# Designing a nanobody against a Ferrovibrio hemerythrin family protein

The target is a hemerythrin family protein from Ferrovibrio.

Target sequence: MFTLTASMMTGIPQIDAEHRELVEIINTLAEAERHLRSEDAAAALERFRQELESHFQREEAHLESIRFPGLAAHGEHHVKTLDRLQMIRADSAAQTERPGGVATICFDELLRVVLKQDLEVVNWMADGNLRRK

Starting nanobody, numbered sequentially along its chain: QVQLQESGGGLVQPGGSLRLSCIASGRISSDAGIGWFRQVPGKERTFVSGILLRDDGTYYVNSVKGRFTISRDRAKNTVYLQMNSLKPEDTAVYYCAAIPRRSPDNYWGQGTQVTVSS

Structure prediction before any mutation:
């Protein structure tokens, strides 16, 4: 079962809620894999991709509205993440042969988003608030 | 609608090489991939290699890494699979497919036979 730790929280309630929803989908995928329910696993993976893409679109719209200076780099990372998921979905044989299953891959992708990208936004906002003083 | 046509299959001895071509016609979204899959009779199609049209990023299954190279010619709307050091286990019908970002359904070509035998 995958979980997000306290150090992974952004402190932005909407973003943290969306990350939790994505982890729930990953855990659904992991459960389907554990029980060898390949149709349910494929459906959970597609649901994860759909919800992750929607999360990225909402985040990018928010970053644009606050004029976050790293929006272009952020968006580029989002596209590359979706690219990797696109090929993982196509690579059905490698998916069944990977250590730790597809759910582990999806969680690692989510962690890359949280640890490198979303926390950068939080740090920038904190610095901006200090500059006002 | 995209249409895909494979060519370049044939009979080759173990250790030999073949170059497959996939000509794409019609509209392909820039966020799609083009991939090669293969199918042995009685088994499901399996992914071999893919290339993303946005940035030419390439992907390979472990069993072909170092032996197969995927590439594309943007001007000809053609994706190639260079297959070197061929083994009898590579014998299959090879299919080209368009791999959409936002749909689970691939668009398939007709297939080309590759036979690796003495």
């Amino acid at each position: 079962m995958f979980t997000l730790t306290a150090s992974m929280m952004t402190g932005i309630p909407q973003i943290d809620a969306e990350h939790r929803e994505l982890v729930e989908i990953i855990n659904t995928l992991a459960e389907a894999e554990r029980h060898l329910r390949s149709e349910d696993a494929a459906a959970a993976l597609e649901r994860f991709r759909q919800e992750l893409e929607s999360h990225f679109q909402r985040e990018e719209a928010h970053l644009e509205s606050i004029r976050f200076p790293g929006l272009a780099a952020h968006g580029e990372h989002h596209v590359k993440t979706l690219d990797r998921l696109q090929m993982i979905r196509a690579d059905s044989a490698a998916q069944t042969e990977r250590p730790g299953g597809v759910a582990t891959i999806c969680f690692d992708e989510l962690l890359r988003v949280v640890l490198k990208q979303d926390l950068e936004v939080v740090n920038w906002m904190a610095d901006g608030n200090l500059r006002r003083k | 609608q995209v249409q895909l046509q494979e060519s370049g299959g044939g009979l080759v001895q173990p250790g030999g090489s073949l170059r497959l071509s996939c000509i794409a016609s019609g509209r392909i979204s820039s966020d799609a991939g083009i991939g090669w899959f293969r199918q042995v009779p009685g088994k499901e199609r399996t992914f071999v290699s893919g290339i993303l049209l946005r940035d030419d990023g390439t992907y390979y299954v472990n069993s072909v890494k170092g032996r197969f190279t995927i590439s594309r010619d943007r001007a000809k709307n053609t994706v190639y699979l260079q297959m070197n050091s061929l083994k009898p286990e590579d014998t299959a019908v090879y299919y080209c497919a368009a791999i959409p970002r936002r749909s689970p359904d691939n668009y398939w070509g007709q297939g080309t036979q590759v036979t690796v035998s003495s």

Every structure and binding effect described here is computed, and none has been measured.

## CDR3 and its neighboring loops

The first mutant combines P100->N and S103->N in the binder's CDR3. Both original residues make backbone hydrogen bonds with target R89. This mutant is a far poorer predicted binder, and the parent sequence stays. The model cannot place it reliably. Proline restricts backbone motion, so losing it may loosen the loop, although the larger side chain at 103 could also be responsible.

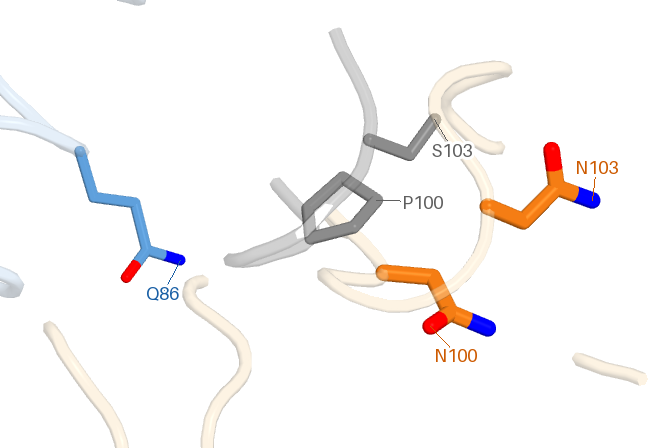
P100->N and S103->N near target Q86, overlaid on the parent's pose, with old side chains gray, new ones orange and target residues blue. Dashes in these pictures mark polar contacts in a single prediction; some don't hold up in repeat predictions, and the text doesn't count them.

Next come R54->F in CDR2 and R101->K in CDR3. Both arginines form salt bridges with target D83. Binder R54 also rests against target V79, while R101 lies against Q86 and makes a backbone hydrogen bond with R89. The result is a far poorer predicted binder, with no dependable binding mode. Phenylalanine cannot form a salt bridge, and lysine offers fewer hydrogen bonds than arginine, so both may suit this acidic site less well.

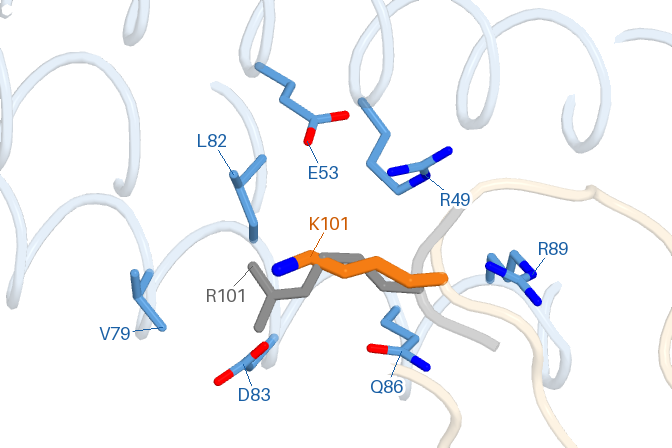
R101->K among target residues including E53, D83, Q86 and R89.

G33->F alters a CDR1 glycine that only grazes target Q86 and M87, and P100->Y replaces the proline bonded to target R89. Together they give a far poorer predicted binder. Its placement is uncertain, but two aromatic rings may simply need more room than these positions offer.

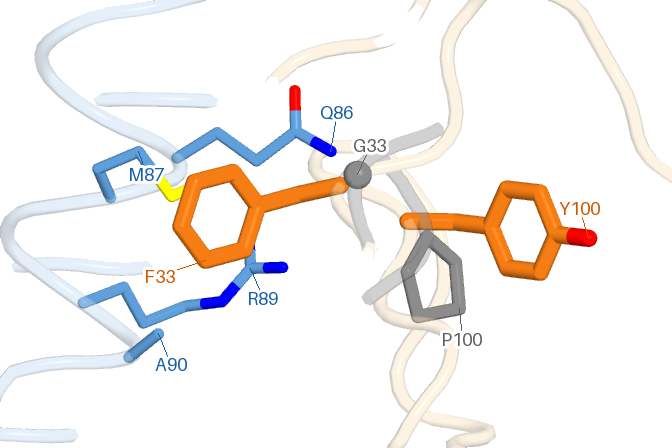
G33->F and P100->Y overlaid on the parent's pose, near target Q86, M87, R89 and A90.

R54->A and R101->Y return to the arginines that pair with target D83. This mutant, too, is a far poorer predicted binder, and it finds no convincing position on the target. Neither replacement is positively charged, so the aspartate plausibly lacks a partner. We cannot tell which arginine matters more.

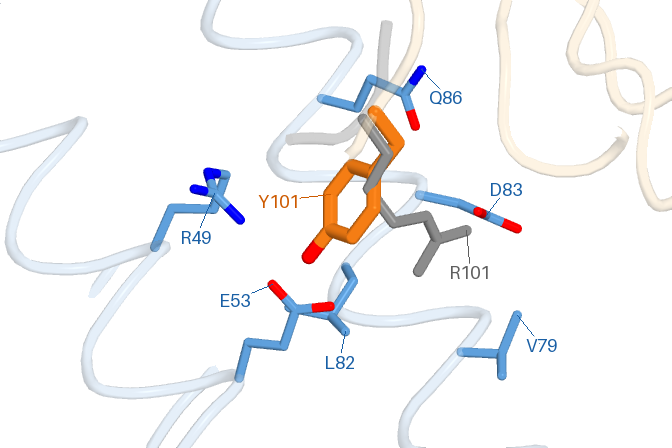
R101->Y overlaid on the parent's pose, near target E53, D83 and Q86.

## Along CDR2 and CDR3

G57->D in CDR2 and N106->A in CDR3 change residues with no consistent contact to the target. The mutant is about as good a predicted binder as the parent sequence, which is retained. Binder D57 forms a salt bridge with target K80, R54 gains one with target E76, and A106 stays out of contact. Exposed ion pairs may add little because water already solvates their charges well.

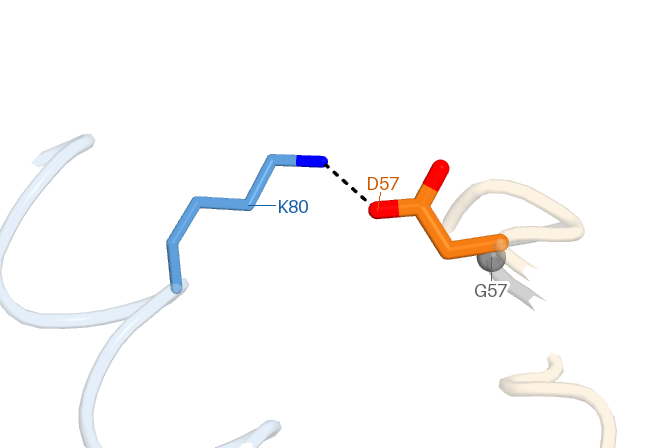
G57->D beside target K80.

The next mutant carries D55->P and P104->T. Binder D55 sits close to the like charge of target D83, and P104 just brushes target R89. This is a poorer predicted binder, with no trustworthy placement. Any relief of charge repulsion may be outweighed by adding a proline to one loop and removing one from another.

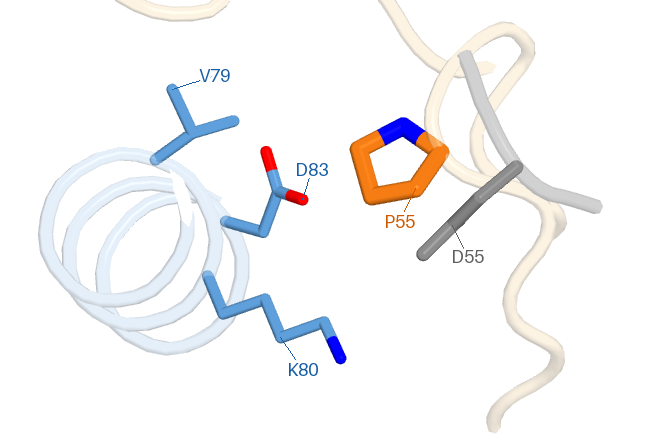
D55->P overlaid on the parent's pose, near target V79, K80 and D83.

L52->V shortens a CDR2 side chain lying against target D83 and M87, while P104->L replaces the proline at the edge of target R89. The pair makes a better predicted binder, which becomes the parent sequence. Binder V52 keeps the leucine's partners, and L104 reaches target E46. Binder R101 adds a hydrogen bond to target Q86 and a backbone hydrogen bond with R49. CDR3 may be settling more snugly, though neither mutation can be credited alone.

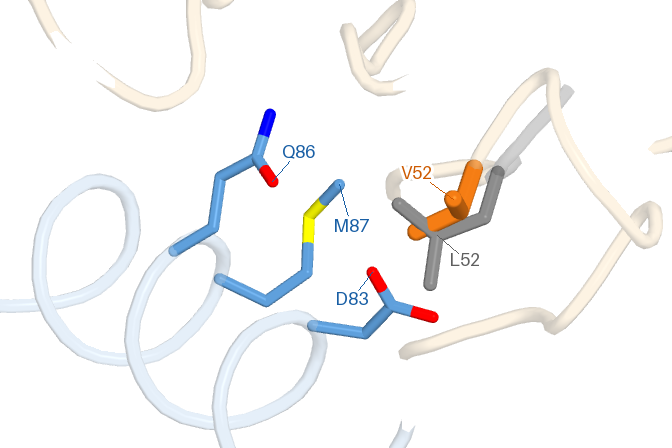
L52->V beside target D83, Q86 and M87.

V52->L restores leucine against target D83 and M87. It comes with R54->G, at the arginine that touches target V79, pairs with D83 and lies near the positive K80. The mutant is a far poorer predicted binder and is set aside. No reliable complex emerges. Since the starting design accommodates L52, the loss of the arginine is the likelier cause.

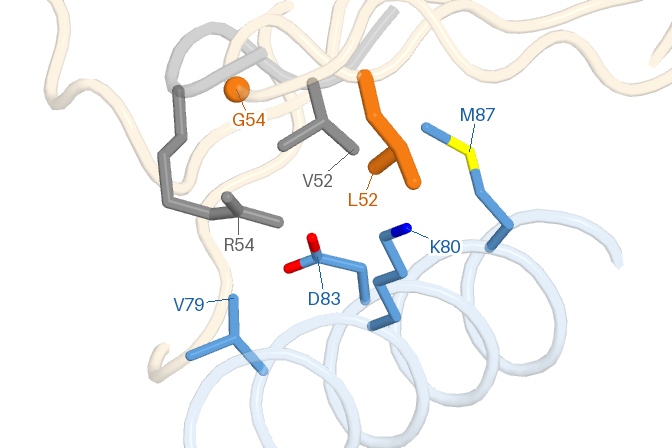
V52->L and R54->G near target V79, K80, D83 and M87.

R101->K and L104->F both lie in CDR3. Binder R101 has its salt bridge with target D83, side-chain contact and a hydrogen bond with Q86, and backbone hydrogen bonds with R49 and R89. Binder L104 touches target E46. A poorer predicted binder results, and the nanobody shifts position. Its K101 keeps only the contact with Q86, and F104 meets target A42. Binder F47 loses target A90, and R54 moves away from target V79 and K80. Lysine probably cannot reproduce arginine's network, although the larger ring at 104 could also drive the shift.

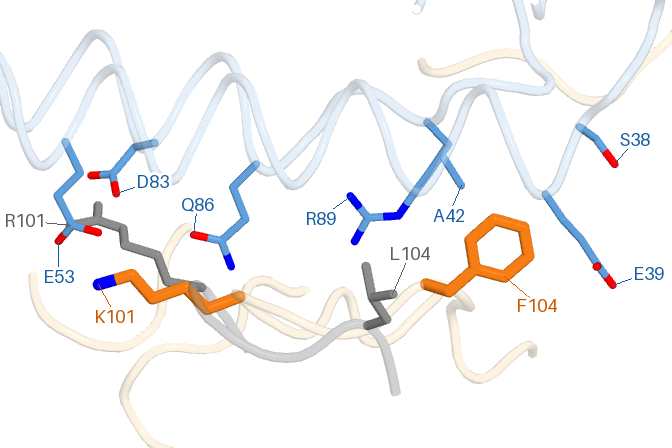
R101->K and L104->F with target residues including A42, D83, Q86 and R89.

In CDR2, D55->E lengthens an aspartate that now pairs with target K80 while remaining near D83. Y59->A removes a ring that lies against target R84 and M87. This combination is a far poorer predicted binder, and the model cannot settle on a position for it. Alanine may leave the hydrophobic methionine uncovered, and glutamate may bring its charge closer to target D83.

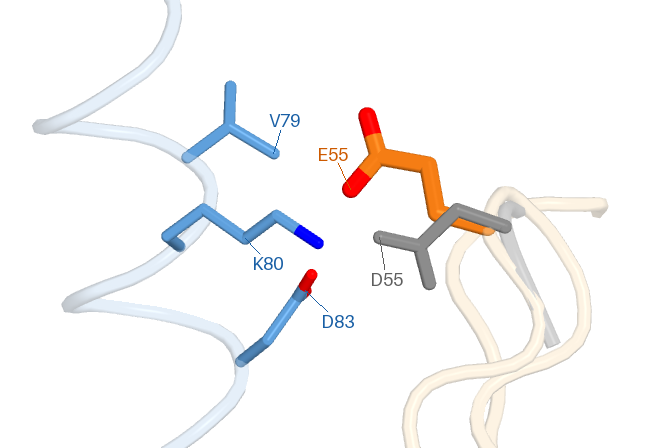
D55->E overlaid on the parent's pose, near target V79, K80 and D83.

## Position 102 and the CDR2 surface

R102->E reverses the charge of a CDR3 residue that pairs with target E53 but also sits near the positive R49. Its companion, N106->L, changes a residue with no lasting target contact. The mutant is a better predicted binder and takes over as the parent sequence. Binder E102 now lies near the like charge of E53, and L106 makes no consistent contact.

Elsewhere, framework F37 gains target A94 and F47 loses target A90. Binder R54 moves away from target K80, and R101 loses its hydrogen bond to target Q86. These contacts do not readily explain the gain.

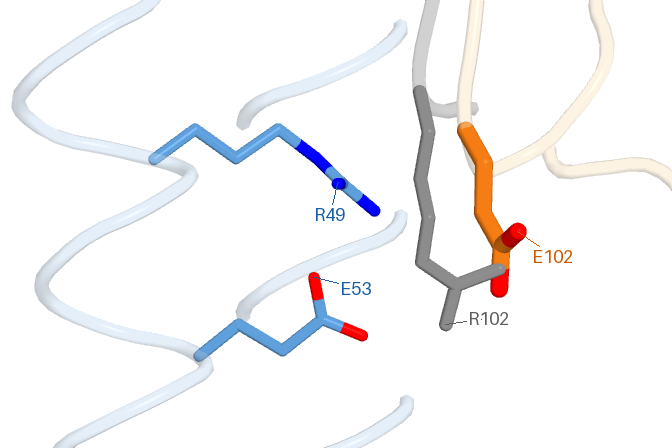
R102->E beside target R49 and E53.

V52->L and D55->Q follow. In this parent sequence, binder V52 rests against target D83, and D55 only skims target K80. The outcome is a far poorer predicted binder, so neither mutation is kept. Its binding mode is unresolved. Two longer side chains might crowd CDR2 in this background, but no contacts are available to check that idea.

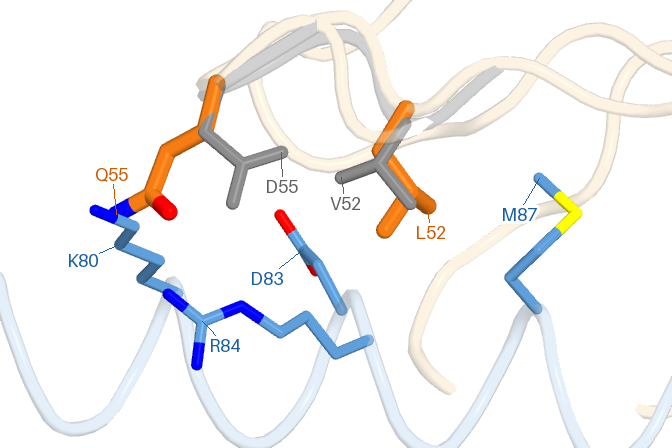
V52->L and D55->Q overlaid on the parent's pose, near target K80, D83, R84 and M87.

D55->Q is now paired with D56->G. The first aspartate lightly touches target K80, and the second has no regular partner. Again the mutant is a far poorer predicted binder with no dependable placement. Removing both charges may weaken attraction to target K80 and R84, and glycine may loosen the loop.

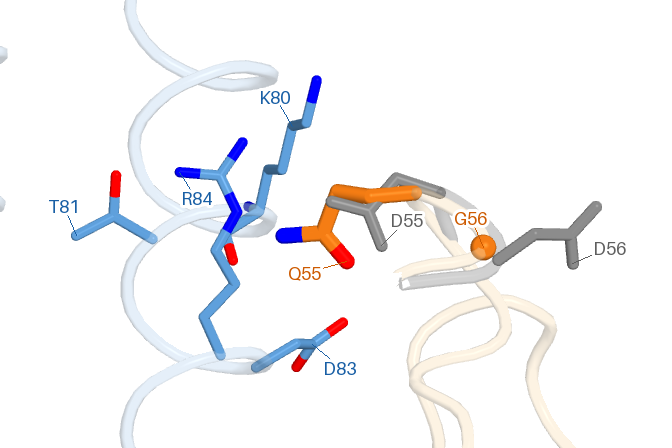
D55->Q and D56->G overlaid on the parent's pose, near target K80, D83 and R84.

V52->T adds a hydroxyl to the residue against target D83, and Y59->W enlarges the ring against target M87. They yield a far poorer predicted binder, leaving the parent sequence unchanged. Yet binder T52 still touches D83, W59 covers both R84 and M87, and L104 regains target E46. The contacts offer no clear explanation, though partly burying a polar threonine or fitting a larger ring could carry a cost.

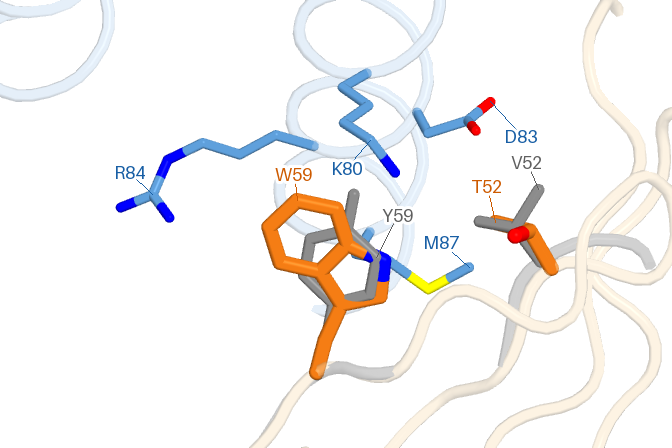
V52->T and Y59->W near target K80, D83, R84 and M87, with the parent overlaid on the mutant's pose.

D31->N neutralizes a CDR1 residue that by now has no persistent target contact. E102->R restores arginine where glutamate faces target E53. This mutant is a better predicted binder and is adopted as the parent sequence. Binder R102 recovers its salt bridge with E53, framework T46 meets target T96, and N31 remains without a regular partner.

Replacing repulsion with attraction is an appealing explanation, but the opposite swap also appeared in an improved mutant. Each swap came with another mutation, so N106->L and D31->N may matter through effects that the contacts do not show.

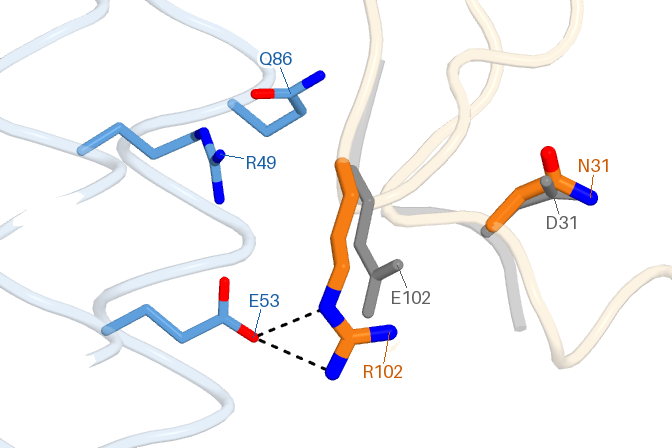
D31->N and E102->R with target R49, E53 and Q86.

V52->L and D55->Q are tested together in this new background, where binder V52 touches target D83 and M87, and D55 forms a salt bridge with target R84. As a predicted binder, the mutant is roughly level with the parent sequence, which stays. Binder L52 adds contact with R84. Binder Q55 lies against target K80 and hydrogen-bonds to its backbone and to R84.

Binder Y59 also gains target I88, and N62 makes a backbone hydrogen bond with target E97. However, binder T46 loses target T96, F47 loses its backbone hydrogen bond with target A94, and R54 loses contact with target K80. Gains and losses plausibly cancel. The same pair fared far worse with binder D31 and E102, showing how much a prediction depends on the surrounding sequence.

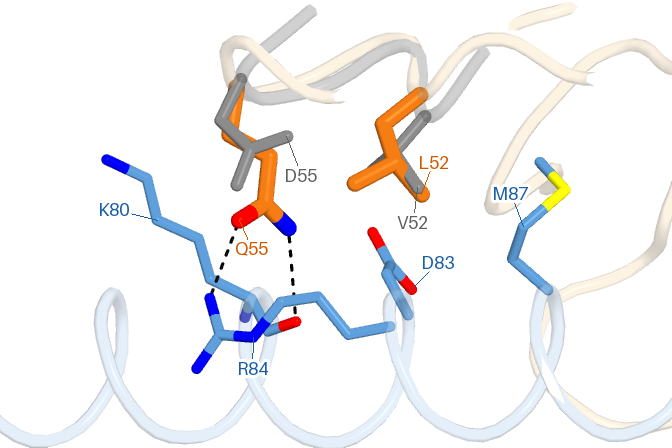
V52->L and D55->Q beside target K80, D83, R84 and M87.

## The interface as a whole

The best design carries D31->N, L52->V, P104->L and N106->L, with the original R102 restored. It is a far better predicted binder than the starting nanobody, and its interface is modelled with confidence.

Final sequence: QVQLQESGGGLVQPGGSLRLSCIASGRISSNAGIGWFRQVPGKERTFVSGIVLRDDGTYYVNSVKGRFTISRDRAKNTVYLQMNSLKPEDTAVYYCAAIPRRSLDLYWGQGTQVTVSS

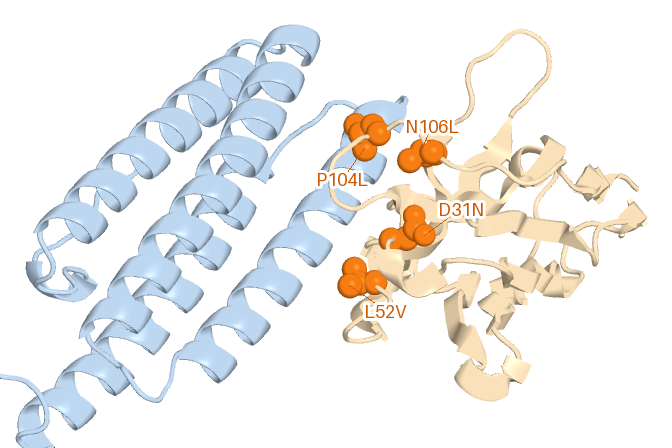
The final complex, with the target pale blue, the binder pale orange and side chains that differ from the start shown as orange spheres.

The predictions favor a binder that covers the target's helical surface around M87, A90 and A94 with hydrophobic side chains. Binder V52, Y59, I99 and F47 gather around M87. Binder I99 and L104 cover A90, and framework F37 and F47 meet A94, where F47 also forms a backbone hydrogen bond. CDR3 makes backbone hydrogen bonds with target Q86 through P100 and S103.

Around this patch, the predictions favor complementary charges. Binder R54 pairs with target E76, R101 with D83, R102 with E53, and D55 with R84. Every mutant that replaces R54 or R101 is a poorer predicted binder, whereas positions 102 and 55 accept alternatives in some backgrounds.

The changes to avoid appear to be replacing R54, R101 or P100, adding bulk at G33, and exchanging Y59 for a much smaller or larger residue. All were tested in pairs, so individual blame remains an inference. Extra contacts alone do not ensure a better predicted binder.